The target is a lytic transglycosylase domain-containing protein from the Terrabacteria group, possibly a single domain of it.

Target sequence: MIVPPTSDVLLGYYRESQQSSGVQWQYLAAINLIETNMGRIQGLSSAGAQGPMQFMPATWASYGRGDVNNPRDAILAAGRYLHAHGGPQNMTRAIYAYNPSWLYVRAVQLYAKQMFDDPHAFLGYYNWQVYVQTTKGEVLLPEGFTG

Starting minibinder: MHIFVEIDGGKVTITVKGLAPELFRKLREVVYRNLRKLGVDPDTGLTRPAPPSRLLRVRREFERDLERIGLRNPMVHLLVDEEGRVEDVLIVAH

Predicted starting complex, target first:
Amino acid sequence: MIVPPTSDVLLGYYRESQQSSGVQWQYLAAINLIETNMGRIQGLSSAGAQGPMQFMPATWASYGRGDVNNPRDAILAAGRYLHAHGGPQNMTRAIYAYNPSWLYVRAVQLYAKQMFDDPHAFLGYYNWQVYVQTTKGEVLLPEGFTG
Amino acid sequence: MHIFVEIDGGKVTITVKGLAPELFRKLREVVYRNLRKLGVDPDTGLTRPAPPSRLLRVRREFERDLERIGLRNPMVHLLVDEEGRVEDVLIVAH
Repeated sequence: MIVPPTSDVLLGYYRESQQSSGVQWQYLAAINLIETNMGRIQGLSSAGAQGPMQFMPATWASYGRGDVNNPRDAILAAGRYLHAHGGPQNMTRAIYAYNPSWLYVRAVQLYAKQMFDDPHAFLGYYNWQVYVQTTKGEVLLPEGFTG
Repeated sequence: MHIFVEIDGGKVTITVKGLAPELFRKLREVVYRNLRKLGVDPDTGLTRPAPPSRLLRVRREFERDLERIGLRNPMVHLLVDEEGRVEDVLIVAH
């Protein structure tokens, strides 16, 4: 794993992508978390997906600008992709286009919901503190500095 | 690679694309062993609550077990209800 951008820098990229695409930043952060732990995981997947937002080459050719491995460029491309596939009005459809599994859609939506509902959730996820995801909410499970 | 572990009130279903049968058998063993630690009976799908400390510990053990069978940089995402019952597991590996 590598050192990711700081949480403030990542949040800036997500908010920039939201401004240009209309897709709420919480969904972009959720996908970044699920796919690569906020960009901590580097290299090609076995299927050839690339960068912190895990774009296939053909998808990057259509929606990418700049470098697929650059966090800002990848986050902006994900916003464009999700917008093109129904976001923000139909995030269920847009996320399903990103990965056609209802479990994936539910996972993204649950992480995003926590970040909508709790102003501390993003930093908890960024620091690899695990929230217990529930149908009604999450409880932050401190893990890091208390060990 | 996305591995979908769906826990339905009668069975556990593991969905993954393009995995060799021998590696899938190892994956199933790892998934079942760790589901049991999480309070899930993999034969019936019946699920008991687990305390948050167990969820965190087993998540790390699950990730380590996945690495040992050859998955690269696995992340285990536990989807849990309000009582601490694991509803589904999403595994992402590279």

All structures and effects on binding described here are a model's predictions, and none has been measured.

## Round 1: position 94

Replacing H with F at position 94 is predicted to raise affinity, and the variant becomes the incumbent. At the binder's C-terminus, H94 lies against target I41 and S45 and hydrogen-bonds to the backbone of E35 and S46. F94 gives up those bonds, keeps the packing and reaches target Q54. A nonpolar ring apparently suits this patch better than a polar one.

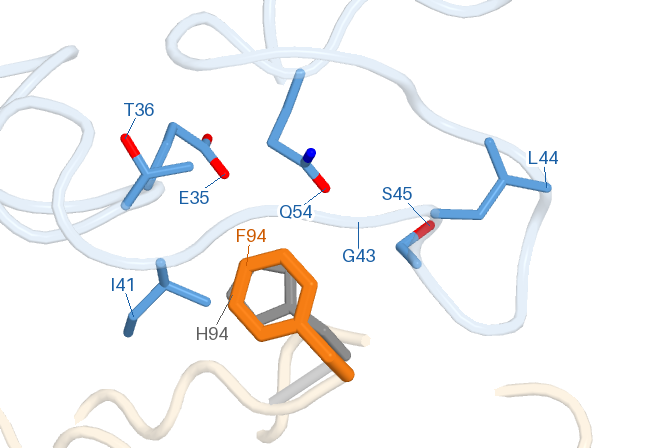
H to F at position 94 near target I41, S45 and Q54, with the old side chain gray, the new one orange and target residues blue. Only one of the repeated predictions is pictured each time, with dashes for its possible hydrogen bonds; a bond that most other predictions lack is treated as absent in the text.

## Round 2: positions 4, 56 and 82

With F to N at position 4, L to Q at 56 and E to L at 82, predicted affinity improves, and all three carry forward. On the binder's first strand, N4 keeps F4's contact with target L103 and turns the packing against S101 into a hydrogen bond. Helix residue 56 only grazes the target before and after, and loop residue 82 makes no lasting contact. The new bond is a plausible cause, though its effect is not isolated.

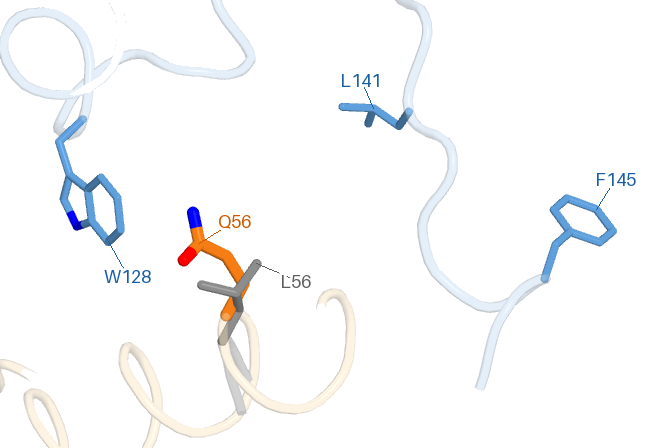
L to Q at position 56, with target W128, L141 and F145.

## Round 3: positions 46 and 73

The variant with L to E at position 46 and N to D at 73 is expected to gain affinity, and it becomes the incumbent. Both are loop positions: 46 stays clear of the target, and 73 rests on target I41 either way. Elsewhere, binder E63 settles against target W128, while binder E87 loses its salt bridge to target R106. The replacements' own contacts do not explain the gain.

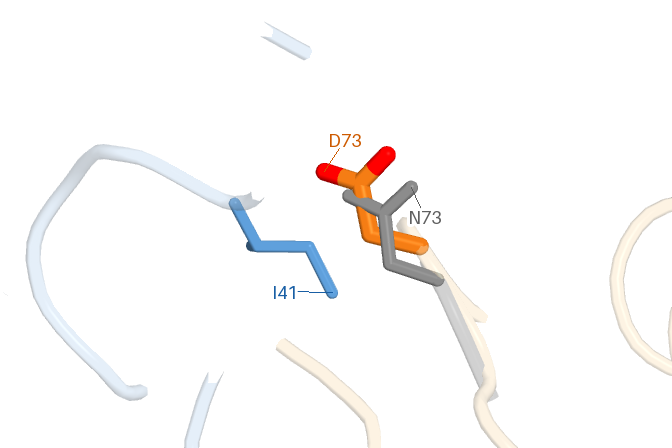
N to D at position 73, beside target I41.

## Round 4: position 77

Changing H to S at position 77 sharply reduces predicted affinity, and the incumbent stays. From the third strand, H77 packs against target I34, Y111 and W128 and hydrogen-bonds to Y111 and the I34 backbone. With serine, no reliable binding arrangement emerges. Its short side chain probably cannot replace a ring that both fills space and bridges two polar partners.

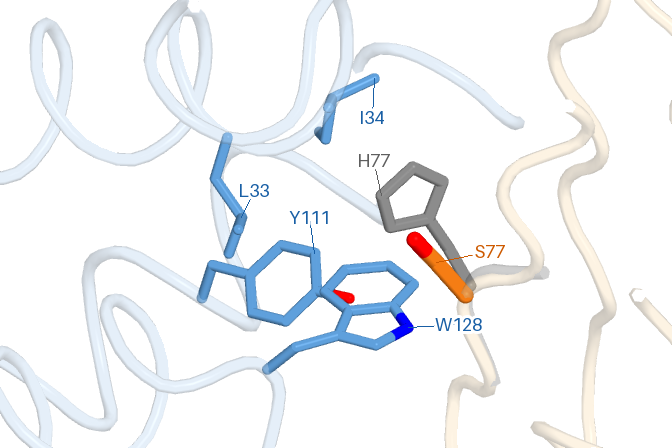
H to S at position 77, laid onto the incumbent's pose near target I34, Y111 and W128.

## Round 5: positions 79, 80 and 90

Replacing L with E at position 79, V with I at 80 and L with P at 90 greatly lowers predicted affinity. The model cannot place this variant with confidence. In the incumbent, L79 covers L103, R106, A107 and L110 on a target helix, L90 meets target L103 and Y104, and V80 is marginal. Charge on a largely hydrophobic patch and proline in a strand are both plausible liabilities.

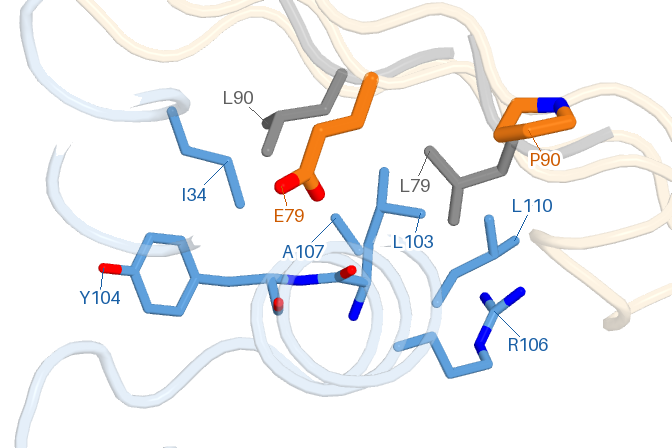
L to E at position 79 and L to P at 90, laid onto the incumbent's pose near target L103, Y104, A107 and L110.

## Round 6: position 59

With R to M at position 59, predicted affinity is severely compromised. R59, on the binder's second helix, lies against target W128 and V130 and hydrogen-bonds to the W128 backbone. M59 merely brushes V130, the binder shifts, and its L55, Q56 and E63 lose contacts with the same target loop. Methionine has length but no hydrogen-bond donor in its side chain, which suggests that arginine's polar tip helps anchor the helix.

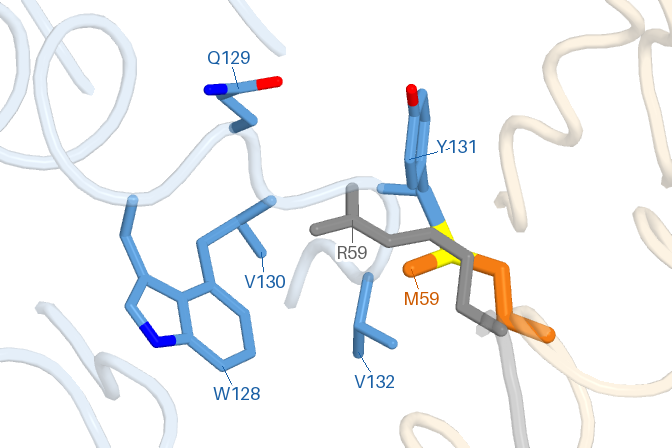
R to M at position 59, with target W128, Q129 and V130.

## Round 7: positions 75 and 94

The variant with M to Y at position 75 and F to L at 94 is expected to lose much affinity. On the third strand, M75 fits among target T36, N37, I41 and W128, whereas Y75 retains only N37 and I41. L94 loses target Q54 but gains G43 and backbone bonds to S46, and the binder moves. A rigid ring may fit poorly where flexible methionine sits, although either replacement could be responsible.

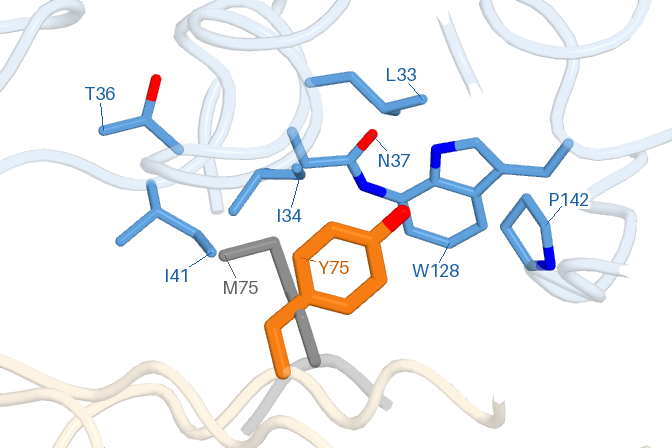
M to Y at position 75, among target T36, N37, I41 and W128.

## Round 8: positions 4, 59 and 94

Incorporating N to Q at position 4, R to I at 59 and F to N at 94 greatly reduces predicted affinity. Q4 preserves the contacts of N4. I59 abandons target W128 and V130 for Y131, and N94 only skims the patch that F94 covers, making these two the likelier causes. The shifted binder gains backbone bonds to target Y131 and Q133, evidently too little to compensate.

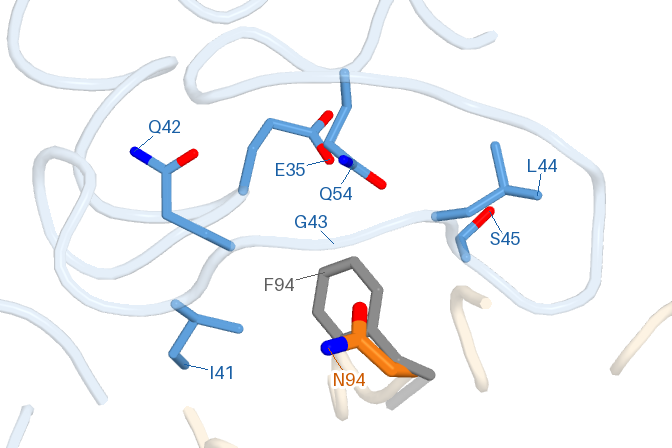
F to N at position 94, near target I41, Q42, S45 and Q54.

## Round 9: positions 56, 63 and 90

Replacing Q with R at position 56, E with D at 63 and L with P at 90 lowers predicted affinity steeply, leaving no dependable pose. In the present incumbent, Q56 hydrogen-bonds to the backbone of target W128 and V130, and E63 bonds to W128. Arginine may be too long and aspartate too short to keep those bonds. Proline, shared with round 5, could also disrupt the fourth strand on its own.

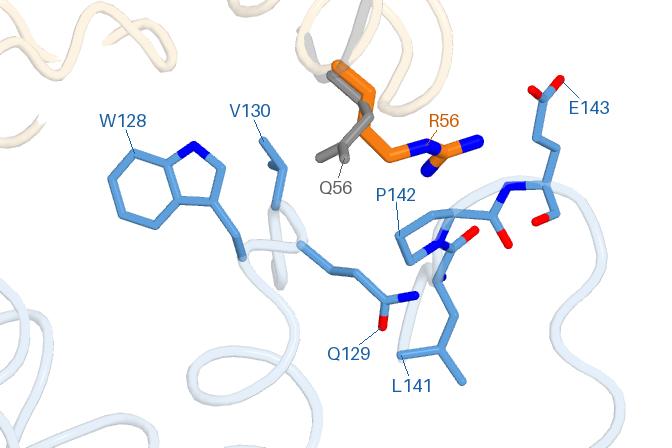
Q to R at position 56, laid onto the incumbent's pose near target W128, Q129 and V130.

## Round 10: positions 1, 73 and 79

With M to N at position 1, D to S at 73 and L to N at 79, predicted affinity is badly compromised. The complex is too uncertain to show new contacts. Binder M1 hardly reaches the target and D73 touches only target I41, so suspicion falls on position 79, where a polar group again replaces leucine against the target helix.

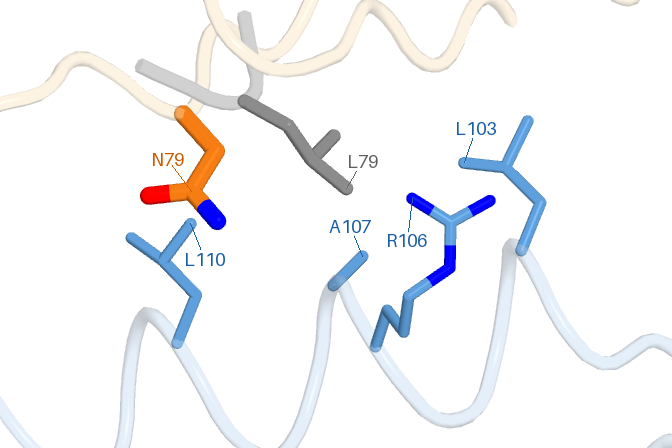
L to N at position 79, laid onto the incumbent's pose near target L103, R106, A107 and L110.

## Round 11: positions 6, 59 and 94

The variant with E to N at position 6, R to L at 59 and F to Y at 94 is expected to bind far more weakly. Position 6 remains peripheral, and Y94 keeps the ring's packing while adding a bond to the target E35 backbone. L59, however, loses hold of the target, and the binder shifts. The resemblance to round 6 points toward the missing arginine.

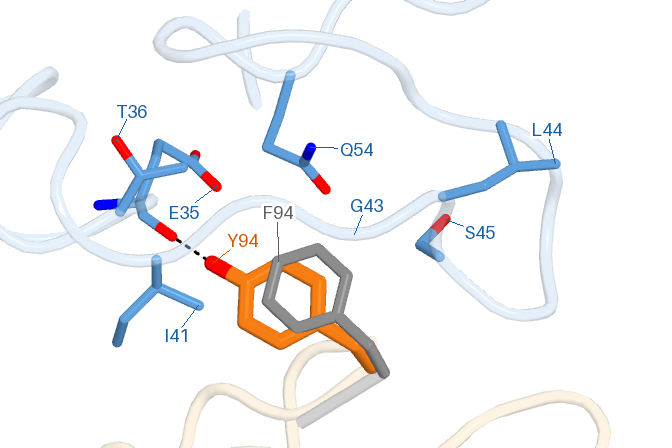
F to Y at position 94, with target E35, I41, S45 and Q54.

## Round 12: positions 55 and 79

Incorporating L to A at position 55 and L to Y at 79 causes a large drop in predicted affinity. A55 no longer reaches target V130, and binder Q56 and E63 also lose contacts. Y79 trades target R106 for Q133, and new binder contacts form along target residues 133 to 135. These apparently cannot offset a loosened helix, a bulkier residue at 79, or both.

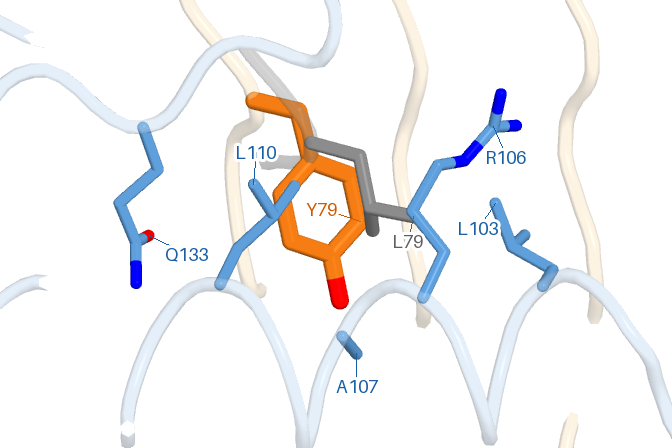
L to Y at position 79, with target L103, A107, L110 and Q133.

## Round 13: positions 79 and 82

Replacing L with W at position 79 and L with Y at 82 greatly lowers predicted affinity. W79 keeps target A107 and L110 and reaches Y111, but leaves L103 and R106, while residue 82 stays at the fringe. The binder's second helix again sheds contacts. Hydrophobicity alone seems insufficient at 79, where size and shape probably matter too.

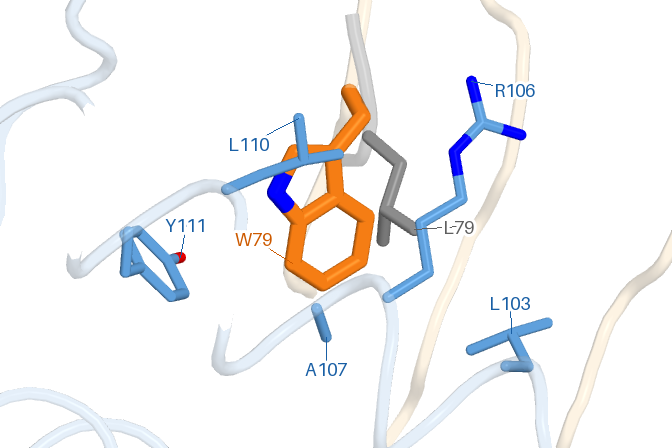
L to W at position 79, with target L103, A107, L110 and Y111.

## Round 14: position 59

With R to H at position 59, predicted affinity is compromised, though less severely than with methionine. H59 still packs against target W128 but loses the backbone bond and the V130 contact. The ring plausibly preserves part of arginine's role while lacking its reach. Binder E87 regains its salt bridge to target R106, as in rounds 6 and 13, without rescuing the design.

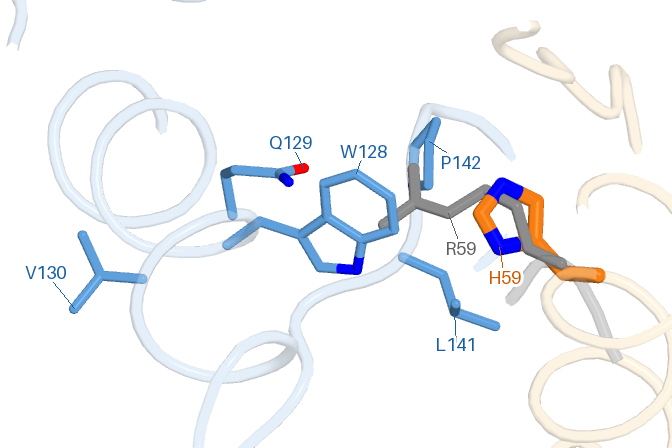
R to H at position 59, with target W128, Q129 and V130.

## Round 15: position 52

The variant with P to F at position 52 is expected to lose affinity. P52, in the second helix, rests on target L140. Despite its size, F52 finds no stable partner, and binder L55 and Q56 lose contacts with target Q129 and V130. Compact, rigid proline may help seat this end of the helix.

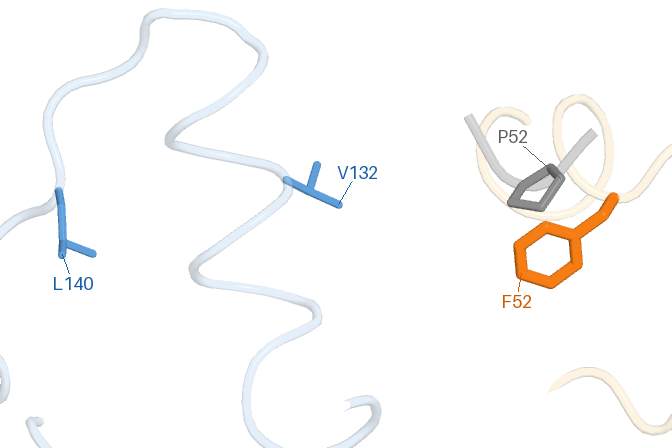
P to F at position 52, near target V132 and L140.

## Round 16: position 88

Changing D to Q at position 88 sharply reduces predicted affinity. On the fourth strand, D88 touches target L103 and forms a salt bridge with R106. Neutral Q88 keeps L103 and bonds to its backbone, but the bridge is gone, as are binder N4's bond to target S101 and part of L79's packing. The charge pair probably helps align the binder's sheet on the target helix.

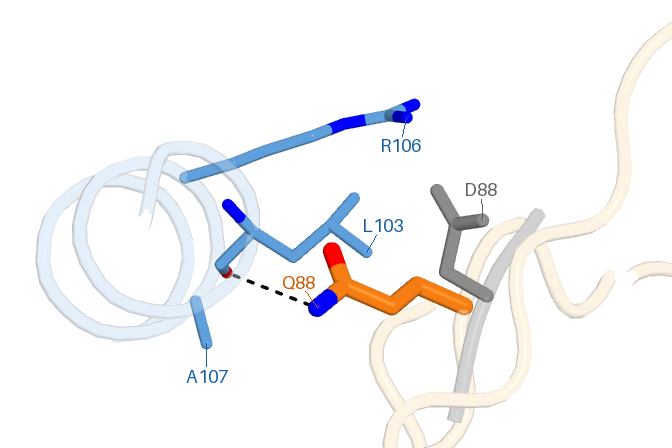
D to Q at position 88, with target L103, R106 and A107.

## Round 17: position 76

Replacing V with I at position 76 lowers predicted affinity. On the third strand, V76 only grazes target W128, and I76 makes no lasting contact, so direct interactions explain little. The binder shifts and its L55 and Q56 lose contacts, perhaps because the extra carbon disturbs the binder's own packing.

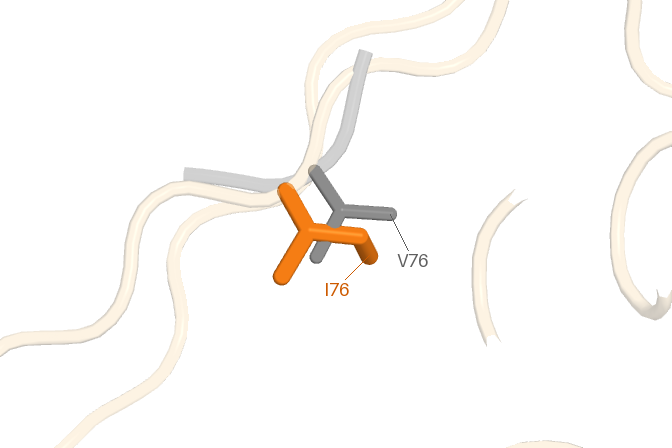
V to I at position 76, with no target residue close enough to draw.

## Round 18: position 83

With E to R at position 83, predicted affinity is severely compromised, and no credible complex emerges. Loop residue E83 has no persistent target partner, so the contacts leave this unexplained. The charge reversal might alter the binder's loop or its longer-range electrostatics.

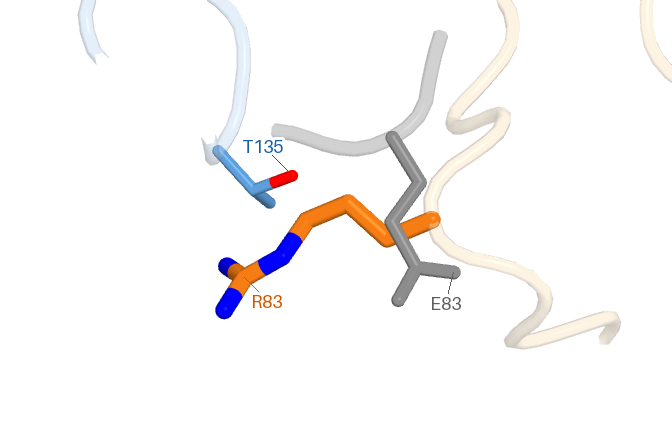
E to R at position 83, laid onto the incumbent's pose near target T135.

## What the target asks of a binder

The best design is the incumbent from round 3, carrying N4, E46, Q56, D73, L82 and F94. It is predicted to bind far better than the starting design, with a confidently modelled interface.

Final sequence: MHINVEIDGGKVTITVKGLAPELFRKLREVVYRNLRKLGVDPDTGETRPAPPSRLQRVRREFERDLERIGLRDPMVHLLVDLEGRVEDVLIVAF

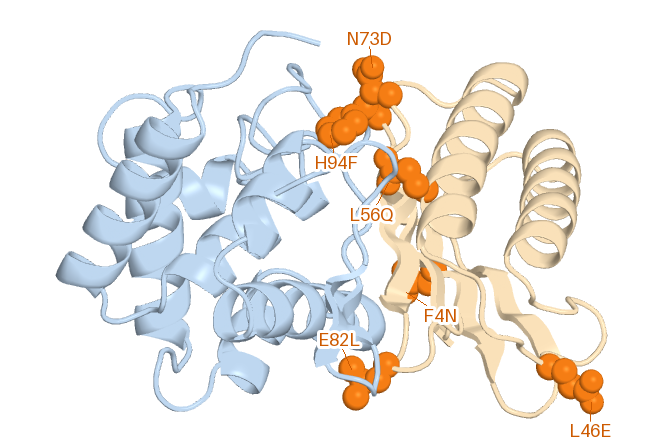
The final complex, with the target pale blue, the binder pale orange and side chains that differ from the start as orange spheres.

On the binder's sheet, the predictions favor histidine at 77 to pack and hydrogen-bond between target I34 and Y111, and aspartate at 88 to pair with target R106. Single replacements support both, as they do phenylalanine over histidine at 94, against target I41, S45 and Q54. Combined replacements suggest keeping leucines at 79 and 90 against the target helix, flexible methionine at 75, and an amide at 4 for target S101.

On the second helix, the predictions favor arginine at 59 to grip target W128 and V130, and proline at 52 against target L140. L55 adds packing, while Q56 and E63 add hydrogen bonds. Many designs with weaker predicted binding lose part of this grip, even when they gain contacts elsewhere.

The predictions argue against nonpolar replacements at 59 and loss of the charge at 88, and more tentatively against polar or bulky aromatic residues at 79 and proline at 90. They also favor keeping V76 and E83, although neither makes a firm contact with the target.